# Side-chain replacements in a minibinder against 1,4-dihydroxy-2-naphthoyl-CoA hydrolase

A protein surface that mixes oily side chains, charges and backbone polar groups poses a chemical problem. Covering the oily parts is generally favorable, but polar groups that lose their water need new partners in return. The target here, 1,4-dihydroxy-2-naphthoyl-CoA hydrolase from Myxococcota, presents such a mixture to a minibinder of 77 residues.

Target sequence: MRNSTPAFPVGFADPDGAAGPVTIRQGVAWGELDALGHVNHTVYLRWFENARFAWFERVGIAALMRERGGAVGPILARVSCDYRIPVGFPDAILTSVRCVELGRSSLTLRNSVWSEQHQAVVAEGEVVGVMFDYAAKRSTPISEAVRAAIHTLDGAAMHA

Starting binder sequence: SRKTFEDIYREVAKRFEKNGLLTVIVFAADKPNELVVYVKKSATEEQRKIVEKILEEAKKTAKENGRDLEVKIKEFN

In silico complex, binder last:
């Protein structure tokens, strides 16, 4: 039984204050371990990606991508990850995502990864995406509907 | 004394783990009463039934505690 485990609420309040309005929980798979017995560093980027797509669902970007057959959607411009505590097995991790900056065509998402076994944030990162229209071969503005959804979901956490 | 949505979500996650279910649970601030669970497309019928049972019982527990829990089951590869 997990005693003193932080609550599993929407927008996880972790001890370091890195929570966001969308959080996913998933178990660590044995096959994700490297030869040193720790989760391979590239797996963390997949954790970020999983949370990012859940966020895309909430703000309507995923629906747009499906409706357009992938012809419009974000292109990743940059990904960063700070690794703080190695993750092992067995474990489960919570990956939060929040929008911290929203430009005309760009969006910046911050991720935090919290480990149930460590009871701490084990990694943090940032992703910059640019909405891109592949048919027109250029960036495209984030629509008003998506922009409004982002402000509703991530409101106070974003730059004005 | 009454269970919160967070208490119920924690119990769901615990039961998924005890049953060896590979699921992704999504939780969003703008819909605190909605639980979205992703199940692998390769999950067996037995595993899917266990997921459904756990979520239906979570809805019942929520209602017994004066809460209206919505659940959605989605698939991923």
């Amino acid at each position: 039984m997990r005693n003193s485990t932080p609550a599993f609420p929407v927008g996880f309040a972790d001890p370091d204050g890195a929570a966001g309005p969308v959080t996913i929980r998933q178990g660590v798979a044995w096959g994700e371990l490297d030869a040193l017995g720790h989760v391979n560093h590239t797996v963390y980027l997949r954790w970020f990606e999983n949370a990012r797509f859940a966020w895309f669902e909430r703000v309507g970007i995923a629906a747009l991508m499906r409706e357009r057959g992938g012809a419009v959607g974000p292109i990743l411009a940059r990904v960063s990850c700070d690794y703080r505590i190695p993750v092992g097995f067995p474990d489960a991790i919570l990956t939060s995502v929040r929008c911290v900056e929203l430009g005309r065509s760009s969006l910046t998402l911050r991720n935090s990864v919290w480990s149930e076994q460590h009871q701490a944030v084990v990694a943090e990162g940032e992703v910059v995406g640019v909405m891109f229209d592949y048919a027109a071969k250029r960036s495209t503005p984030i629509s008003e509907a998506v922009r409004a959804a982002i402000h509703t979901l991530d409101g106070a956490a974003m730059h004005a | 004394s009454r269970k919160t949505f967070e208490d119920i979500y924690r119990e769901v996650a615990k039961r998924f783990e005890k049953n060896g279910l590979l699921t992704v649970i999504v939780f969003a601030a703008d819909k605190p009463n909605e639980l979205v669970v992703y199940v692998k497309k390769s999950a067996t019928e037995e595993q899917r039934k266990i997921v459904e049972k756990i979520l239906e019982e979570a809805k019942k527990t929520a209602k017994e505690n004066g809460r209206d829990l919505e659940v959605k089951i989605k698939e991923f590869n």

All structures and binding outcomes here are computed predictions, and experiments might show something different. Each trial makes one or more replacements in the template, meaning the best design so far. At first this is the starting design, which has no reliably predicted position on the target.

## Trial 1: I25E

What happens when I25E puts a negative charge in the binder's first strand? The variant ranks worse than the template. Glutamate generally suits a strand less well than isoleucine, which may matter, but neither design is placed reliably enough for contacts to explain the result.

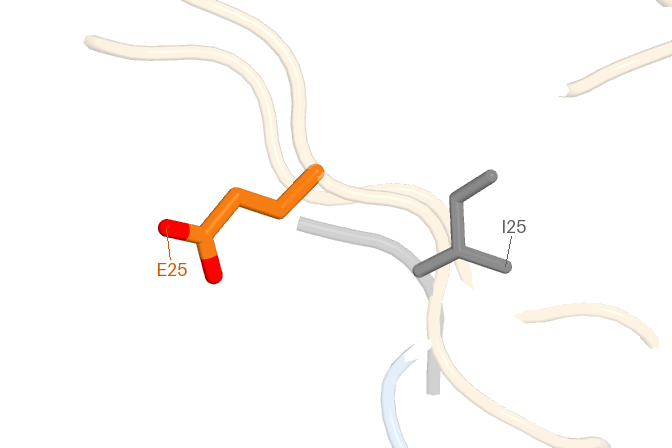
I25E, with the old binder laid onto the new pose and no target residue near enough to draw; close-ups show the old side chain in gray, the new one in orange and target residues in blue. In every panel, a dashed line is a polar contact in that particular model; the description keeps to bonds found in a majority of the models.

## Trial 2: K14Q

Does K14Q, in the binder's first helix, make a difference? It is predicted to be tolerated, ranking about the same, and the template keeps K14. Glutamine removes a positive charge while remaining polar and comfortable in a helix. Both versions lack a dependable pose.

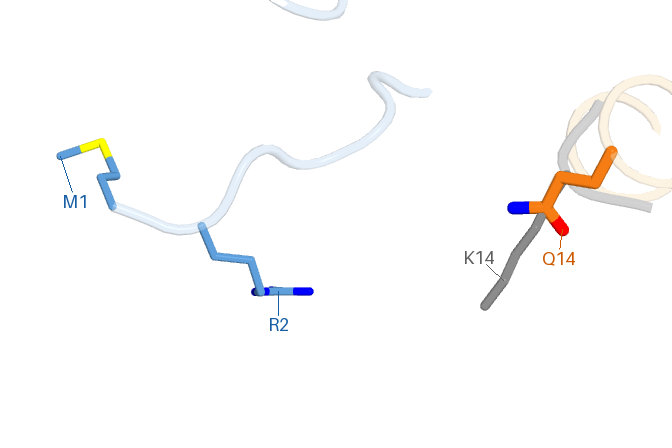
K14Q, shown with target M1 and R2.

## Trial 3: D30F

How does D30F fare in the loop after the binder's first strand? It gives a poorer predicted binder and is set aside. A small acid becomes a large aromatic group, but with the placement uncertain before and after, no particular contact accounts for the decline.

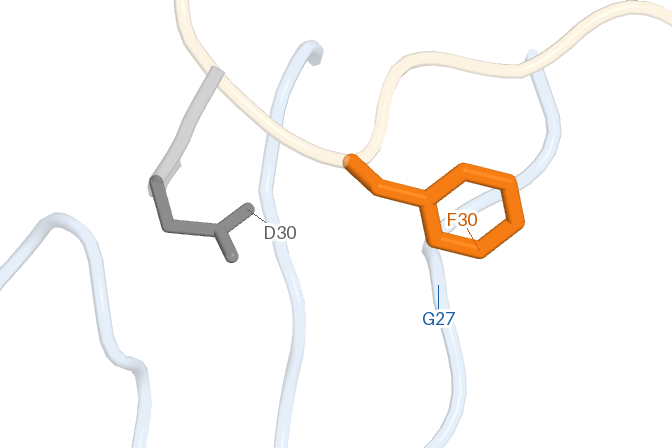
D30F and target G27, with the old binder laid onto the new pose.

## Trial 4: A28P

What does A28P do at the end of the binder's first strand? It is predicted to impair binding, so alanine stays. Proline restricts the backbone and removes an amide hydrogen, which could disturb the strand. That is an inference from general chemistry, since neither design has a trustworthy interface.

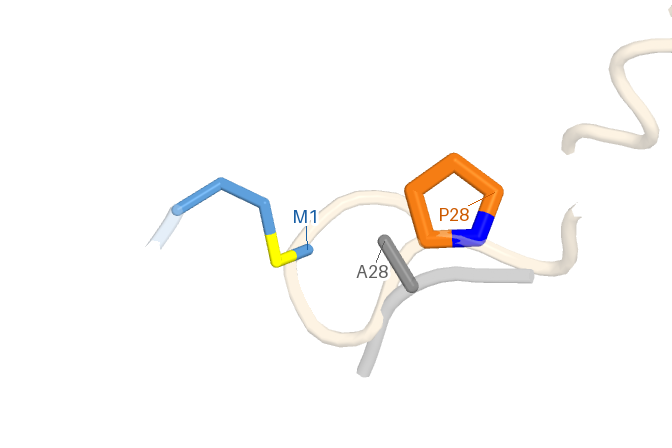
A28P and target M1, with the old binder superimposed on the new pose.

## Trial 5: F27I

What if F27I exchanges a ring in the same strand for a branched side chain? The ranking is essentially unchanged, and the template retains F27. Both residues are hydrophobic and common in strands, and neither gives the binder a well-defined place on the target.

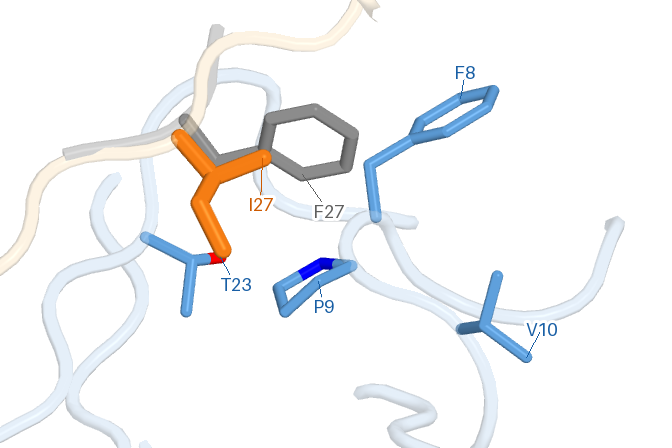
F27I, shown with target F8, P9, V10 and T23.

## Trial 6: V26W

How does the binder's first strand respond to V26W? The replacement is predicted to be damaging and is dropped. Tryptophan is much bulkier than valine and may be hard to accommodate, although the poses are too uncertain to identify a clash.

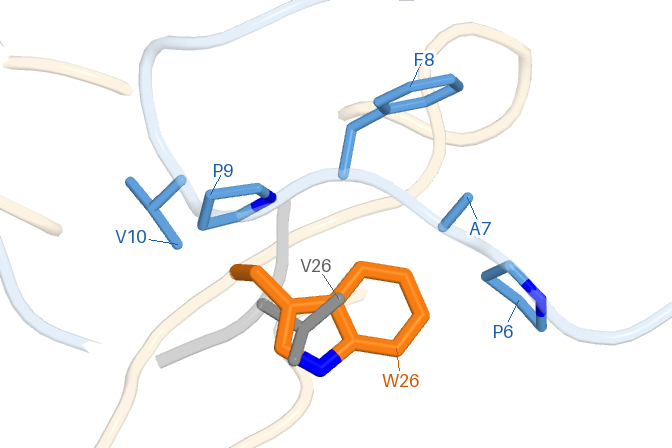
V26W and target P6, A7, F8, P9 and V10, with the old binder laid onto the new pose.

## Trial 7: V24L/A29L

What comes of V24L/A29L, which places leucines in the binder's first strand and the following loop? The pair ranks worse, and the template is unchanged. Both replacements add hydrophobic bulk without settling the pose. Because they arrive together, this trial cannot assign the loss to either.

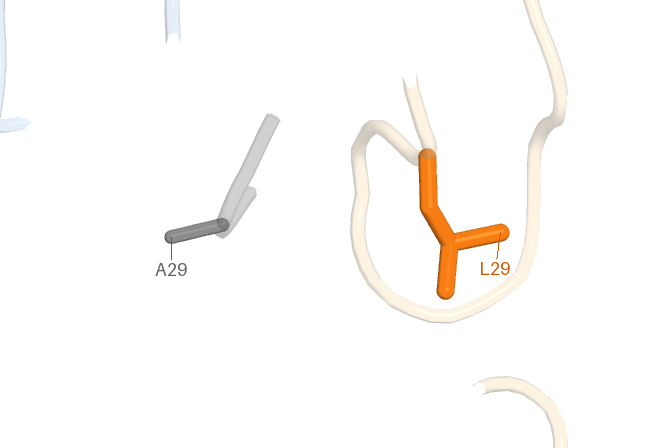
A29L, with the old binder laid onto the new pose and no target residue close enough to draw.

## Trial 8: K31Q

What is the effect of K31Q, which neutralizes a positive charge in that binder loop? The result is a poorer predicted binder, so K31 remains. Neither version docks in a dependable way, leaving no contacts to explain the difference.

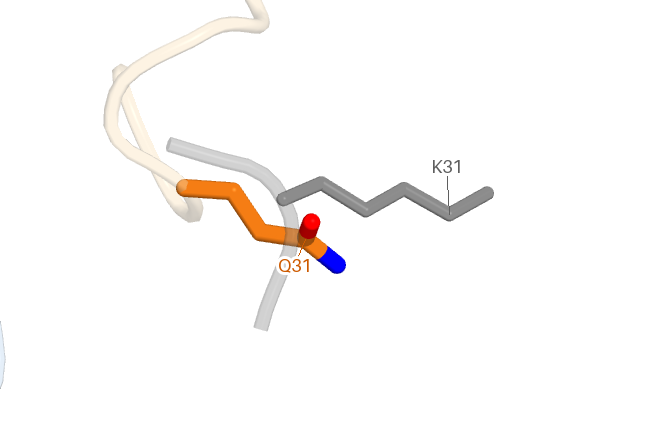
K31Q, with the old binder superimposed on the new pose and no target residue within drawing range.

## Trial 9: D30N

And if D30N neutralizes the binder's negative charge next door? This ranks worse and is not kept. Asparagine is close to aspartate in size and shape, so this result and that of D30F suggest that the charge matters. The uncertain poses cannot identify a partner for it.

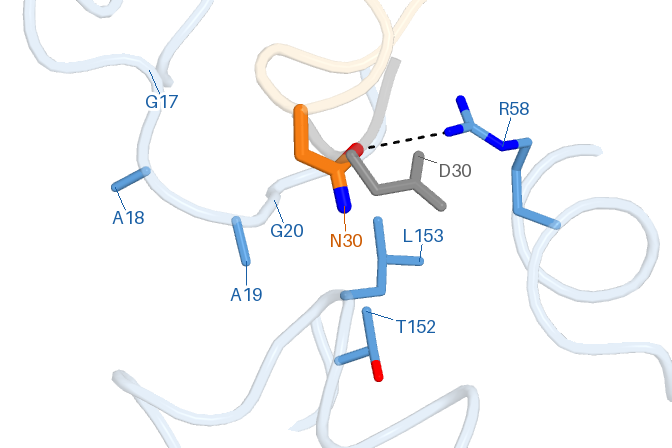
D30N, shown with target G17, A18, A19, G20, R58, T152 and L153.

## Trial 10: A29R

What does A29R do in the same loop? It ranks far better and becomes the template. Where the alanine version has no reliable placement, this variant has a defined interface. Binder R29 donates a hydrogen bond to the backbone of target A19, rests against target P21 and forms a backbone-to-backbone hydrogen bond with that proline.

Arginine plausibly suits this target loop because its tip can bond to exposed carbonyls while its long stem lies against a proline ring. Leucine, tried here alongside V24L, offers only the nonpolar part of that chemistry.

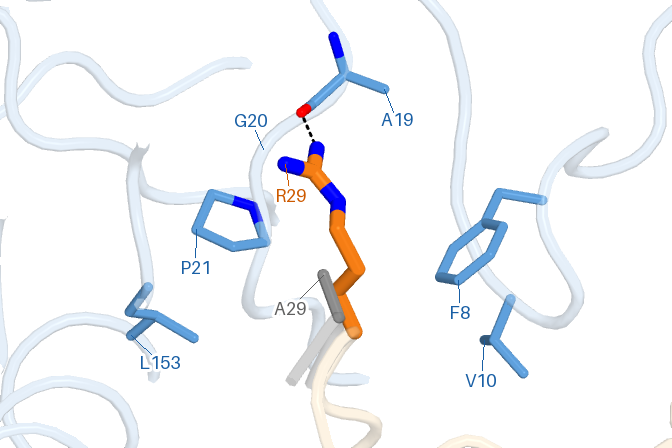
A29R, shown with target F8, V10, A19, G20, P21 and L153.

## Trial 11: T23A

How does T23A, just before the binder's first strand, compare with the new template? It is predicted to be severely damaging, and T23 stays. Threonine and alanine both only graze target R25 and Q26, so local contacts do not explain the size of the effect. The pose moves, and binder F5 and Y9 lose their packing against target V10. Threonine may help shape the binder's loop, an indirect role that target contacts would not reveal.

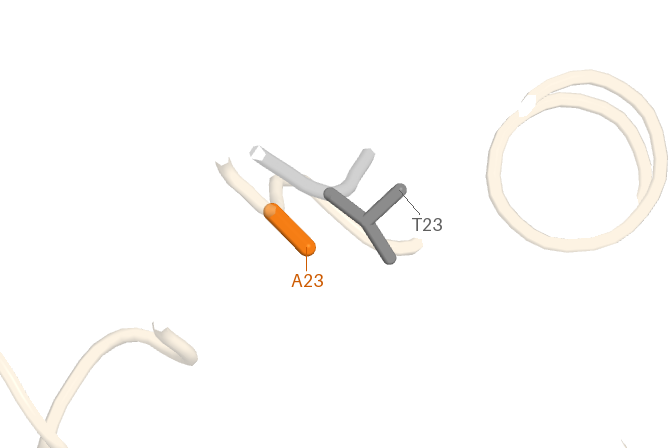
T23A, with no target residue near enough to be shown.

## Trial 12: V24L

What happens when V24L is made alone in the binder's first strand? It is predicted to improve binding and is carried forward. Valine lies against target I24 and Q26, while leucine keeps both contacts and also reaches N50 in a target helix. The longer side chain probably fills this space more completely.

The pose shifts, moving binder K31 away from the like charge of target R58. Binder F5 and Y9 again lose target V10, so that loss alone is unlikely to explain the T23A result. The earlier V24L/A29L pair had a different residue at position 29, which shows why a result for a pair cannot settle the value of one member.

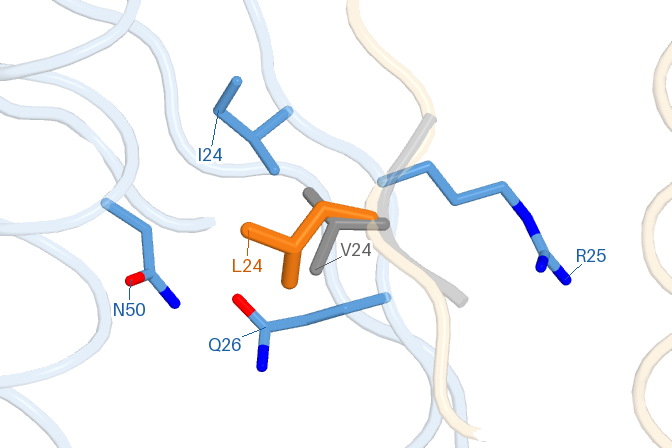
V24L, shown with target I24, R25, Q26 and N50.

## Trial 13: D30T

What follows when D30T puts threonine in the binder loop beside R29? The variant is a far poorer predicted binder and is discarded. In the template, D30 forms a salt bridge with target R58 and touches target L153. With threonine, the binder no longer has a reliable pose. Phenylalanine, asparagine and threonine all remove the charge and all rank worse, which supports a need for an acid here, though the first two were tried on an earlier template.

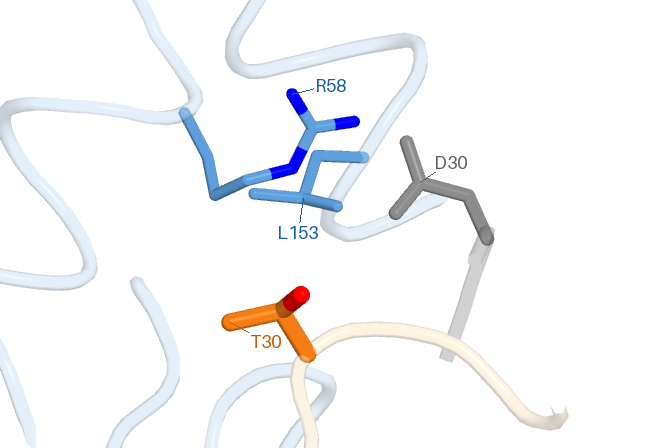
D30T and target R58 and L153, with the variant laid onto the earlier design's pose.

## Trial 14: F27Y/R67L

How does the binder fare with F27Y/R67L, which changes the first strand and a later loop? The pair ranks better, and both replacements enter the template. F27 lies against target T23 and R25, whereas Y27 lies against the aromatic target residues F8 and F12. The backbone hydrogen bond to target T23 persists. Binder position 67 makes no lasting target contact as either arginine or leucine.

Elsewhere, binder R10 moves away from the like charge of target R25 but loses a salt bridge with target E116. Binder Y9 leaves target R25, and binder K31 comes close to target R58 again. The new aromatic packing may contribute, but neither replacement can be credited separately.

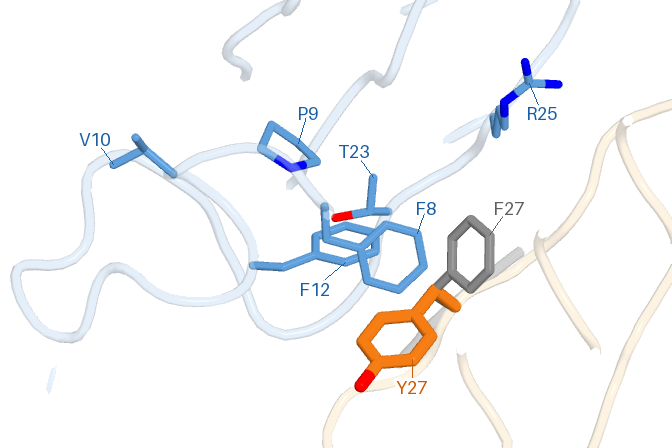
F27Y, shown with target F8, P9, V10, F12, T23 and R25.

## Trial 15: I25E

What does I25E do in the current template? It is predicted to impair binding greatly, so isoleucine stays. Both residues make a backbone hydrogen bond with target R25, and glutamate even adds a salt bridge to it, so the contacts do not explain the drop.

Since I25E also ranks worse in the starting design, a reasonable inference is that the binder's strand needs a hydrophobic residue here. A new salt bridge need not repay the cost of losing nonpolar packing or partly burying a charge.

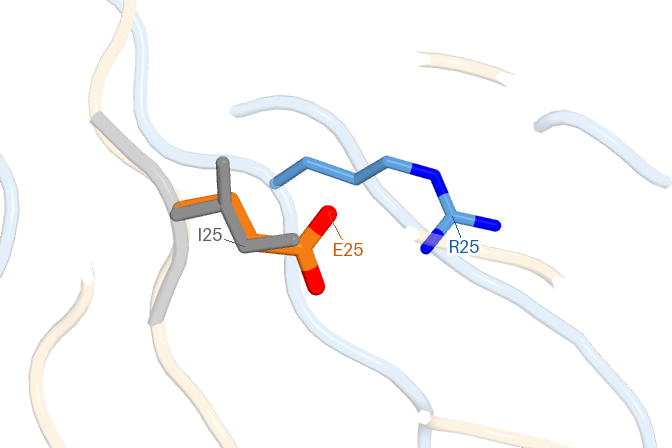
I25E, shown with target R25.

## Trial 16: E17D

Does it matter if E17D shortens an acid in the binder's first helix by one carbon? The replacement is predicted to be advantageous and joins the template. E17 forms a salt bridge with target R25 but also sits near the negative charge of target E116. D17 keeps the bridge without that close approach, probably easing repulsion. The helix also gains packing, with binder E6 against target P9 and binder Y9 against target F8 and P9.

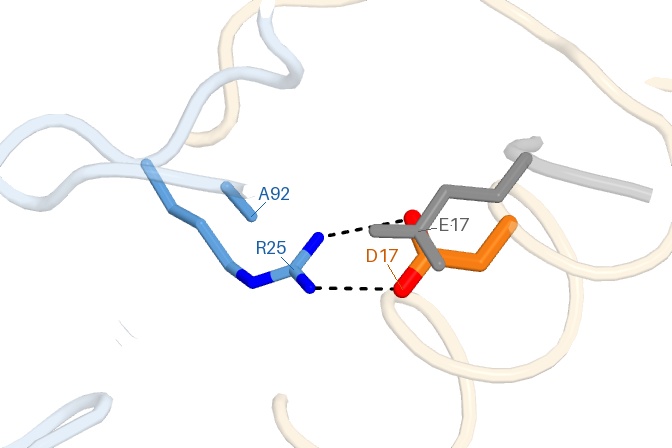
E17D, shown with target R25 and A92.

## Trial 17: R10V

What results from R10V in the same helix? The variant ranks worse, and R10 is retained. Arginine lies along target P6, F8 and P9 and makes a hydrogen bond to the backbone of F8, while valine keeps no consistent contact with the target. It is probably too short to reach this loop, and its side chain cannot donate a hydrogen bond.

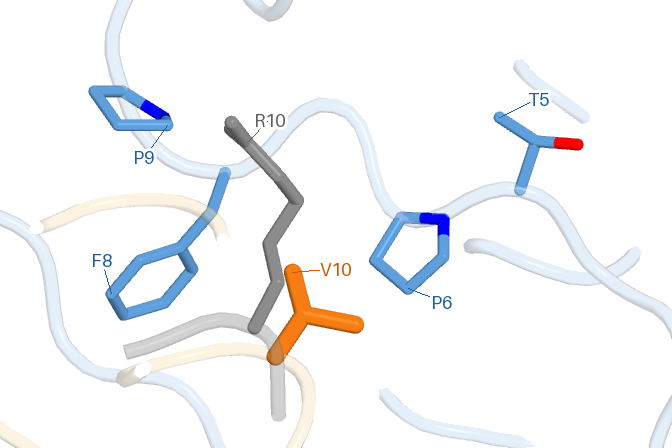
R10V, shown with target T5, P6, F8 and P9.

## The design with E17D/V24L/F27Y/A29R/R67L

The best design overall is the template from trial 16. It ranks far better than the start, and its interface is predicted with confidence.

Final binder sequence: SRKTFEDIYREVAKRFDKNGLLTLIVYARDKPNELVVYVKKSATEEQRKIVEKILEEAKKTAKENGLDLEVKIKEFN

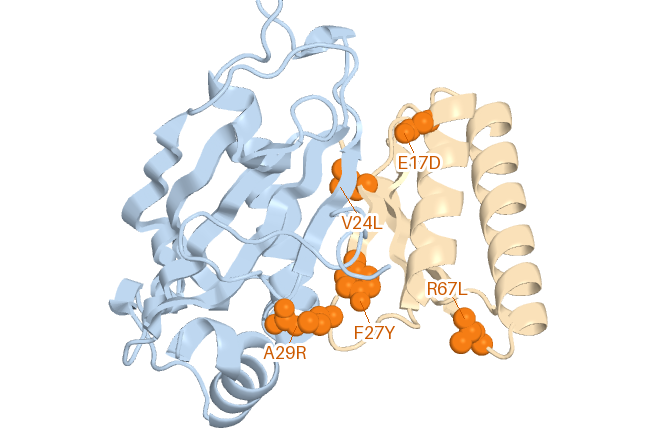
The whole final complex, with the target in pale blue, the binder in pale orange and the side chains that differ from the start as orange spheres.

## What this target wants from a binder

The predictions favor a binder strand that pairs with the target's backbone, through binder I25 with target R25 and binder Y27 with target T23. Its side chains are best kept hydrophobic or aromatic. Binder L24 reaches target I24, Q26 and N50, binder I25 meets target F8, and binder V26 meets target I24 and A54. Y27, whose benefit is only seen together with R67L, rests against target P9 and V10 in the final model.

In the following binder loop, the predictions favor arginine at 29 for target A19 and P21, and aspartate at 30 for target R58. In the first helix, they favor a long hydrogen-bond donor at 10 for the target's proline-rich loop, and a short acid at 17 that reaches target R25 while avoiding target E116. Binder K74 adds a salt bridge with target E57, although no trial tests it.

The changes to avoid most, according to the predictions, are an acid at binder position 25, loss of the acid at 30 and trimming T23 to alanine. Tryptophan at 26, proline at 28 and glutamine at 31 are also disfavored, though only tested in the starting design, and valine at 10 gives up the reach that arginine provides.